Target, a cyclic-phosphate processing Receiver domain-containing protein from the Parcubacteria group: MKIFLDDQAWGDVREARVPRGWRVAVNFAEFKALIEESYETGDKVEAISFDNDLGEGSGELIEGVEIMKWLSERYPEIFRPEVEITVHSENVEAKRNMLGKIKFWQERVDELIAAKDRPDPWNELKVK

Starting nanobody: QVQLVESGGGLVQAGDSLRLSCAASGRTDGIEEMGWFRQAPGKERERVASIGWSDGSTDYADSVKGRFTISRDNAKRTLYLQMNTLKPEDTAVYYCAARITRFLNYWGQGTQVTVSS

Modelled complex:
């Protein structure tokens, strides 16, 4: 499975932006659904291309951070070297920042996998 | 990798003050939160104080609120704990911690604080 994450890959623009044979997610919810489908069906994630505009262009740097945080905690295996992770932004500074965050998780992938499901020592109160 | 080194522990009298320091080195660009934990003999490790690394928000255990102050110097990559009006029940090994994710944390080796009556 190859995933193209871009909030502007909708309608007519999709053919010009998205490589042939890639699955499209236009938001975090669709991205989560594709990752979960990959694990359910055994169609392993081979590549992800991020649009930095999800973190910057939407005015929501938080969405890019939320995706990375969610992956690092739930599916840290995505940061293994067998998965090609790229950024398709034209904004050079934003692209560099996004690639730096991706590299941070990739360098820690073995630690992230080993840490999965450990107790949370920070005692965050979850009153539901 | 992140390395954390505590200093400033020691033996003091009840009512005294101490300042703990935690120097952070290595790959620190991913720290979400830093804090101080302590473990007294025969007790579980407990969170004493924490500070959000980007927003500076602080949180304290009820037992230390009003007596202890957490602070940071981002330029020096150093976390501090100012401990005033120390009590014998504050006796513990104090650990510096850096939160990367809910599950991935780095810990210092600890510094002993002993408060005699």

The site combines target helix residues, including K69, E73, F104, E111, L112 and A115, with a loop running from K116 past W122. Numbering is sequential along each chain, and residues belong to the nanobody unless marked as the target's. Every structure here, and every verdict on binding, came from computation rather than measurement.

## Candidate 1: M34V/T101K/F103Q/N105I

M34 grazed target W122. In CDR3, T101 contacted target E73 and W105, F103 lay against target E73, A115, D117 and R118, and N105 touched target P121 and hydrogen-bonded to W122. Computed binding went down sharply, leaving no reliable pose. Losing the ring at 103 may have contributed.

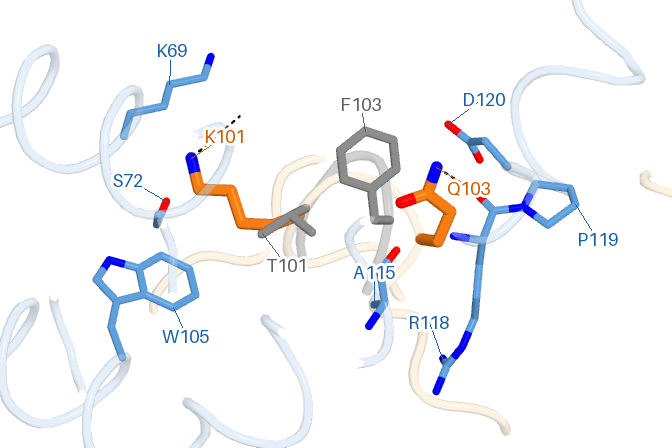
F103Q and T101K near target W105, A115 and R118, with old side chains gray, new ones orange and target residues blue. These views use one predicted model apiece and draw its polar contacts as dashes; some don't hold up in repeat predictions, and the text doesn't count them.

## Candidate 2: D29M/L104V

D29 in CDR1 brushed target F104, while L104 in CDR3 sat against target E111, L112 and A115. The predicted effect was strongly negative, and the pose became uncertain. The shorter valine may not reach that patch.

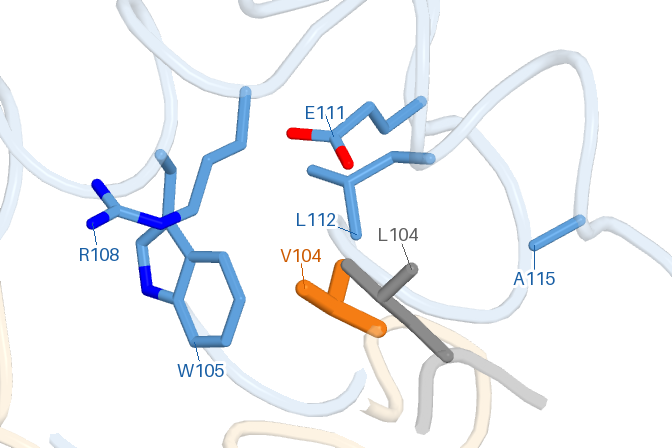
L104V, overlaid on the earlier pose, near target E111, L112 and A115.

## Candidate 3: R27E/G35K

In CDR1, R27 formed a salt bridge with target E107 but also sat near the like-charged target R108. G35 lightly touched target W122. Computed binding fell steeply, with no dependable pose. Glutamate could repel target E107, or lysine could crowd the tryptophan.

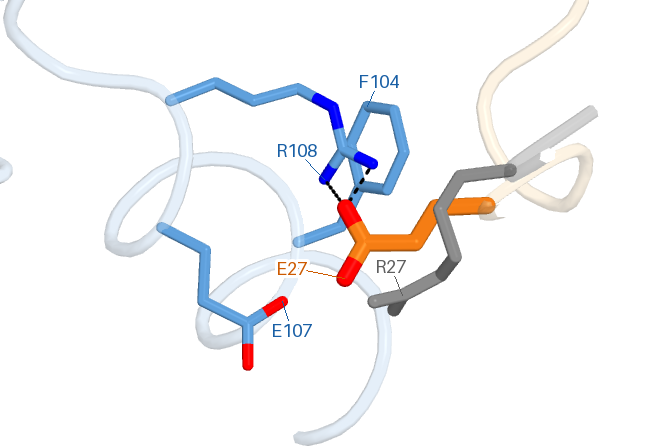
R27E near target F104, E107 and R108.

## Candidate 4: R99Y/F103D

R99 in CDR3 rested on target W122 and formed salt bridges with target D120 and E124. F103 spanned target E73 and the A115 region. The predicted effect was very negative, without a trustworthy pose. Aspartate plausibly suits the acidic target E73 and D117 poorly, and tyrosine cannot replace the salt bridges.

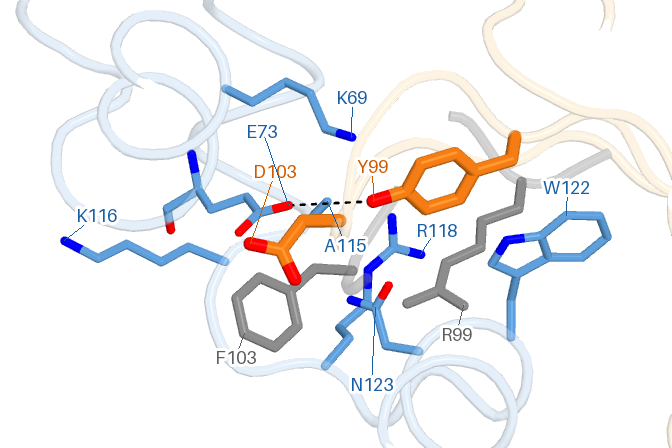
F103D and R99Y near target E73, R118 and W122.

## Candidate 5: R99Y/I100L

R99 engaged target D120, W122 and E124, and I100 packed against target F104 and W105. Computed binding went far down and no clear pose emerged. Either the lost charge or leucine's different branching could be responsible.

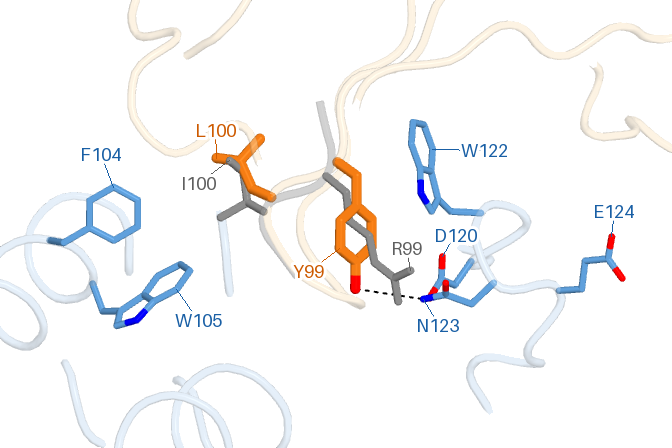
R99Y and I100L near target F104, W105, D120 and W122.

## Candidate 6: R102G/N105L

R102 in CDR3 touched target E73 and hydrogen-bonded to it through the backbone. N105 met target P121 and W122. The predicted effect was heavily negative, with the pose unresolved. Glycine can keep a backbone bond but may have loosened the loop.

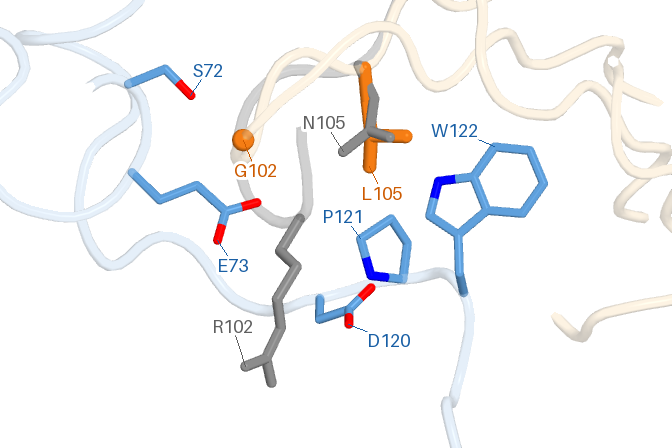
R102G and N105L, overlaid on the earlier pose, near target E73, P121 and W122.

## Candidate 7: R27P/S50P/F103Y/N105V

R27 paired with target E107, S50 in CDR2 and N105 both touched target W122, and F103 lay across target E73, A115, D117 and R118. Computed binding went up, making this the best design so far.

Y103 kept the old contacts and added target K116. V105 traded a hydrogen bond for packing on target W122, which P50 also touched. P27 and V2 now met target F104, and D29 reached target G100. Broader packing probably helped, though no single edit can be credited.

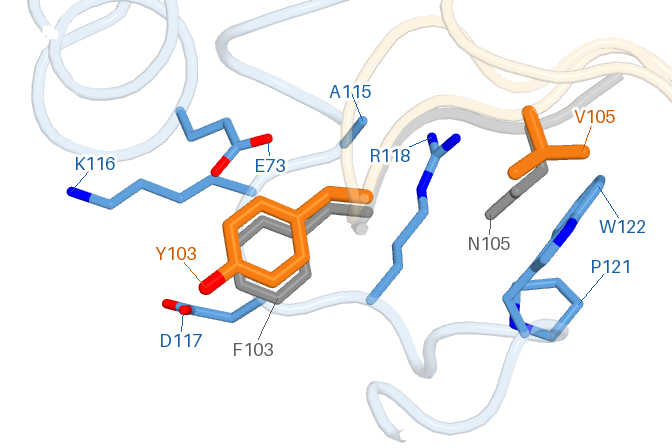
F103Y and N105V near target K116, R118, P121 and W122.

## Candidate 8: Y103S/Y106R

Y103 covered target E73 and A115 through R118, while Y106 in CDR3 touched and hydrogen-bonded to target E111. The predicted effect was negative.

S103 hydrogen-bonded to the backbone of target R118 but lost target E73, A115 and D117. R106 gained a salt bridge with target E111, and R102 reached target D120. These gains apparently could not replace two aromatic rings.

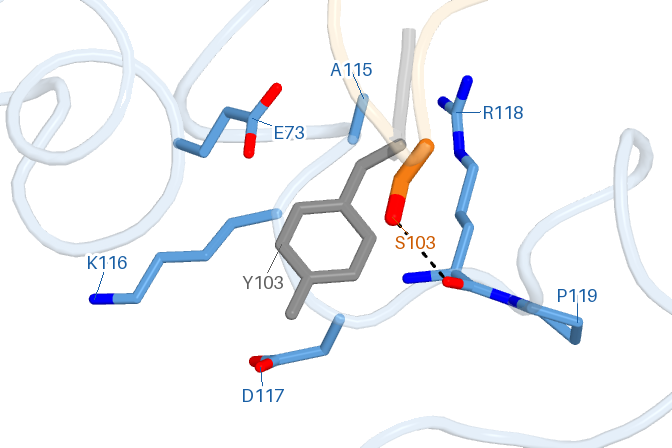
Y103S near target E73 and A115 through P119.

## Candidate 9: G35M/R102Y/L104F/Y106N

G35 skimmed target W122, and R102 now had a salt bridge to target E73 alongside its backbone bond. L104 and Y106 both met target E111. Computed binding dropped a long way, with no credible pose. Three larger side chains may have overfilled the interface.

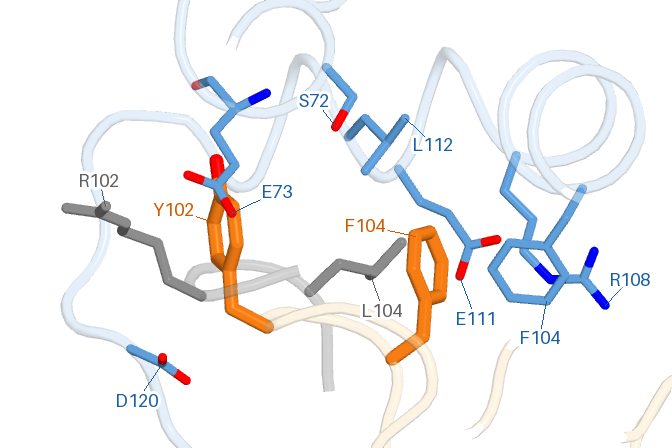
R102Y and L104F near target E73, E111 and L112.

## Candidate 10: T28I/E33T/I100L/Y103E

In CDR1, T28 grazed target F104, and E33 hydrogen-bonded to target W122 and paired with target K126. I100 rested on target F104, and Y103 on target E73 and the A115 region. The predicted effect was severely negative and the pose unreliable. Removing E33's bonds and putting an acid at 103 are both possible causes.

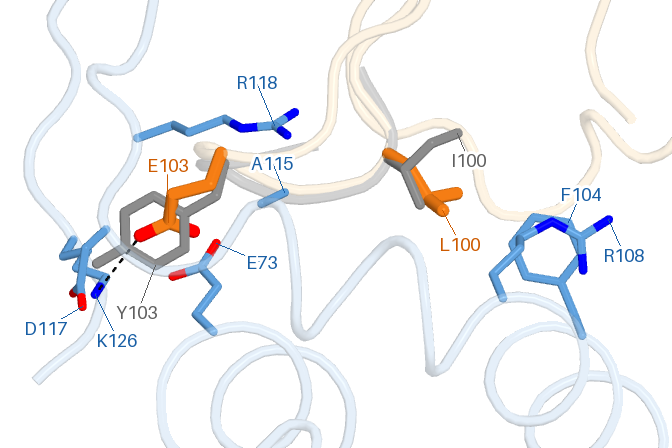
Y103E and I100L near target E73, F104 and D117.

## Candidate 11: D29N/A97F

D29 touched target G100 and made a backbone hydrogen bond to target K101. A97 in CDR3 sat against target W122. Computed binding went down.

N29 kept both contacts and F97 still met target W122, but E33 and P50 lost their packing there, and F37 lost target P121. The bulky ring likely pushed the target loop away.

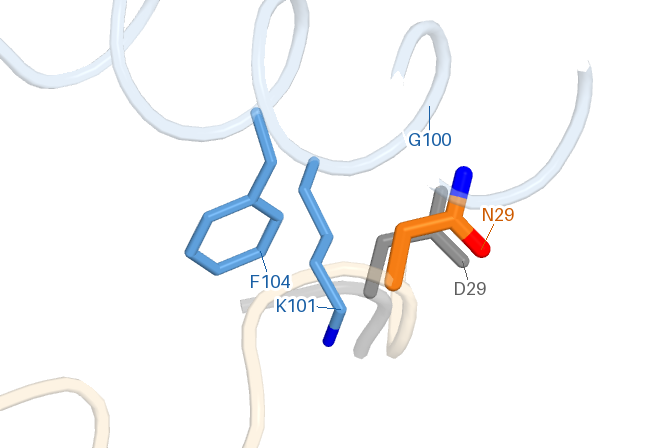
D29N near target G100, K101 and F104.

## Candidate 12: G35Y/P50F/A97V/Y106N

G35, P50 and A97 bordered target W122, and Y106 bonded to target E111. The predicted effect was markedly negative, with no convincing pose. Enlarging three neighbors probably left the tryptophan too little room, though losing Y106 could also matter.

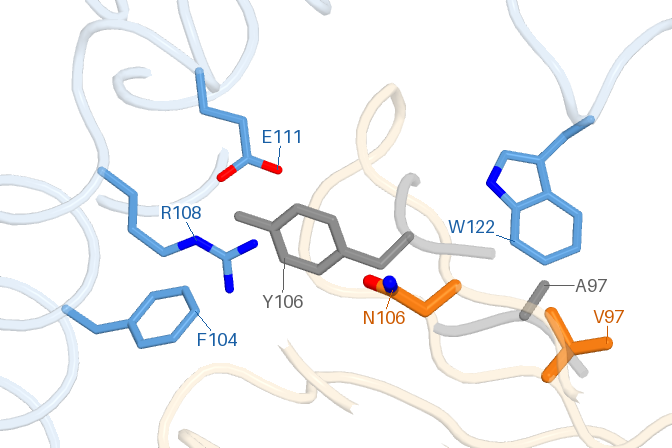
Y106N and A97V near target E111 and W122.

## Candidate 13: I31F/R102A

I31 in CDR1 had no consistent target contact, while R102 held target E73 through both side chain and backbone. Computed binding went up, and this became the best design so far.

F31 packed against target F104, as did D29. A102 kept the backbone bond, so the salt bridge appears dispensable. The new aromatic pairing is a likely source of the gain, although the edits were not separated.

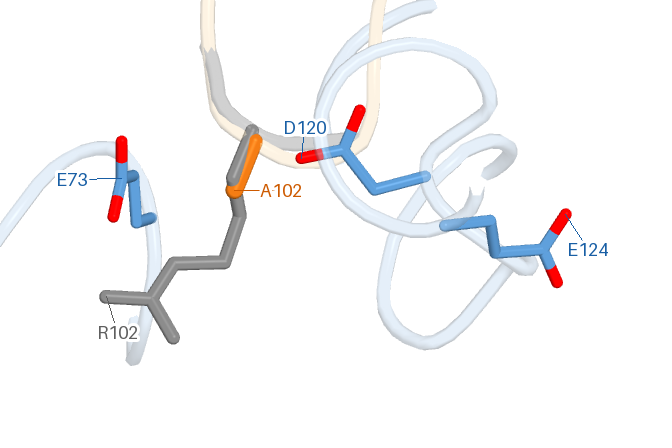
R102A near target E73, D120 and E124.

## Candidate 14: R99G/I100L

R99 lay on target W122 and I100 on target F104. Computed binding went down drastically, and no firm pose remained. Glycine removes side-chain packing and adds flexibility, but I100L, never tried alone, was also suspect.

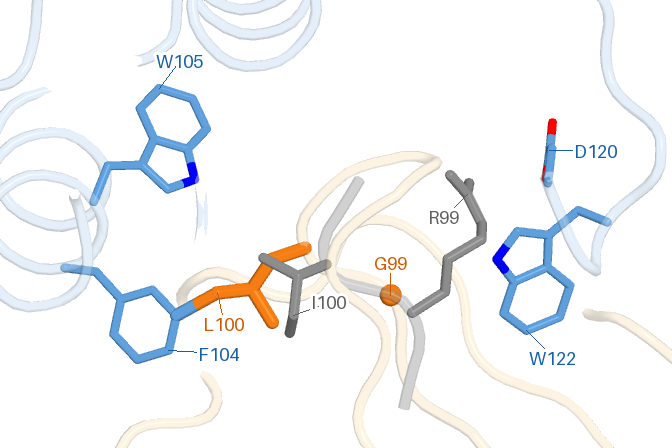
I100L and R99G near target F104, W105 and W122.

## Candidate 15: F31Y/W53T

F31 contacted target F104, whereas W53 in CDR2 had no lasting target contact. The predicted effect was positive, so both edits joined the best design so far.

Y31 stayed on target F104 and T53 made no steady contact. V2 and P27 lost their packing on target F104, and P50 on target W122. These contacts do not explain the gain.

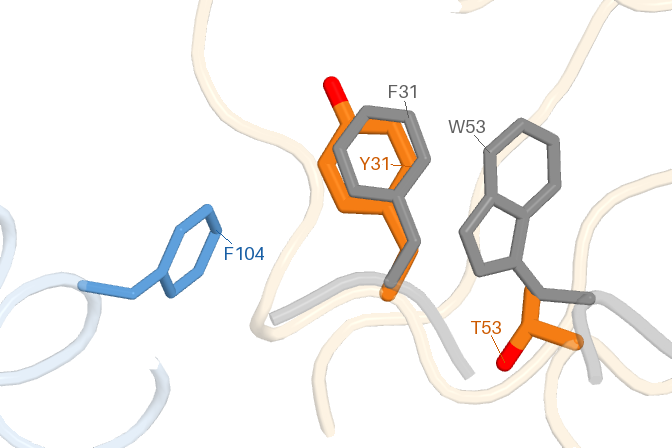
F31Y and W53T, with target F104.

## Candidate 16: P27Y/Y31S

P27 only brushed target F104 and R108, while Y31 packed against target F104. Computed binding went down substantially.

The pose shifted, with Y27 finding no steady partner and S31 just grazing target K101. D29 lost target G100 and K101, and E32 lost its salt bridge to target K69, despite renewed packing by V2, F37 and P50. The ring at 31 may have anchored CDR1.

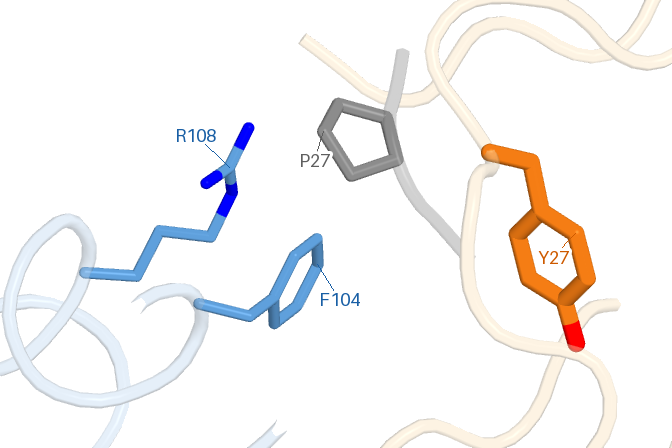
P27Y near target F104 and R108.

## The best design

Candidate 15 was best overall, carrying R27P/I31Y/S50P/W53T/R102A/F103Y/N105V. Its computed binding was far above the starting design's, and its interface was predicted with confidence.

Final sequence: QVQLVESGGGLVQAGDSLRLSCAASGPTDGYEEMGWFRQAPGKERERVAPIGTSDGSTDYADSVKGRFTISRDNAKRTLYLQMNTLKPEDTAVYYCAARITAYLVYWGQGTQVTVSS

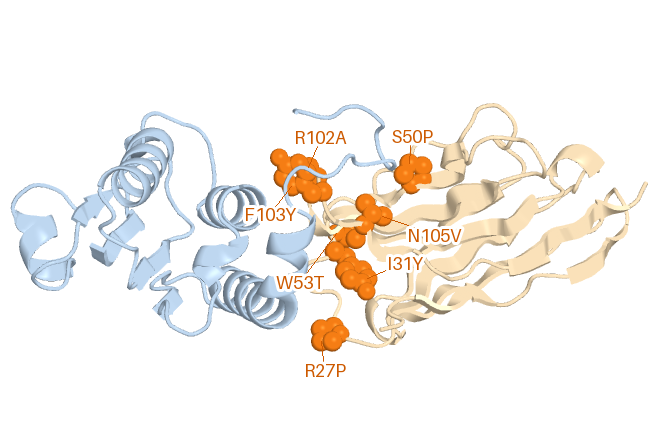
The final complex, with the target pale blue, the nanobody pale orange and side chains that differ from the start as orange spheres.

## What this target wants

The predictions favor an aromatic residue at 31 and isoleucine at 100 against target F104, with D29 holding target G100 and K101, and E32 pairing with target K69 and K101. They favor tyrosine at 103 across target E73 and A115 through D117, leucine at 104 on target E111, L112 and A115, and tyrosine at 106 bonding to target R108 and E111. Target E73 also takes packing from T101 and a backbone bond from 102, where alanine sufficed.

Around target W122, the favored arrangement is packing from E33, F37, R99, V105 and a small A97, a hydrogen bond from R47 to the target backbone, and glycine at 35.

The predictions argue against added bulk at 35 or 97, small polar or acidic residues at 103, and replacing R99, I100, L104 or Y106. Because every edit came with others, these preferences remain inferences.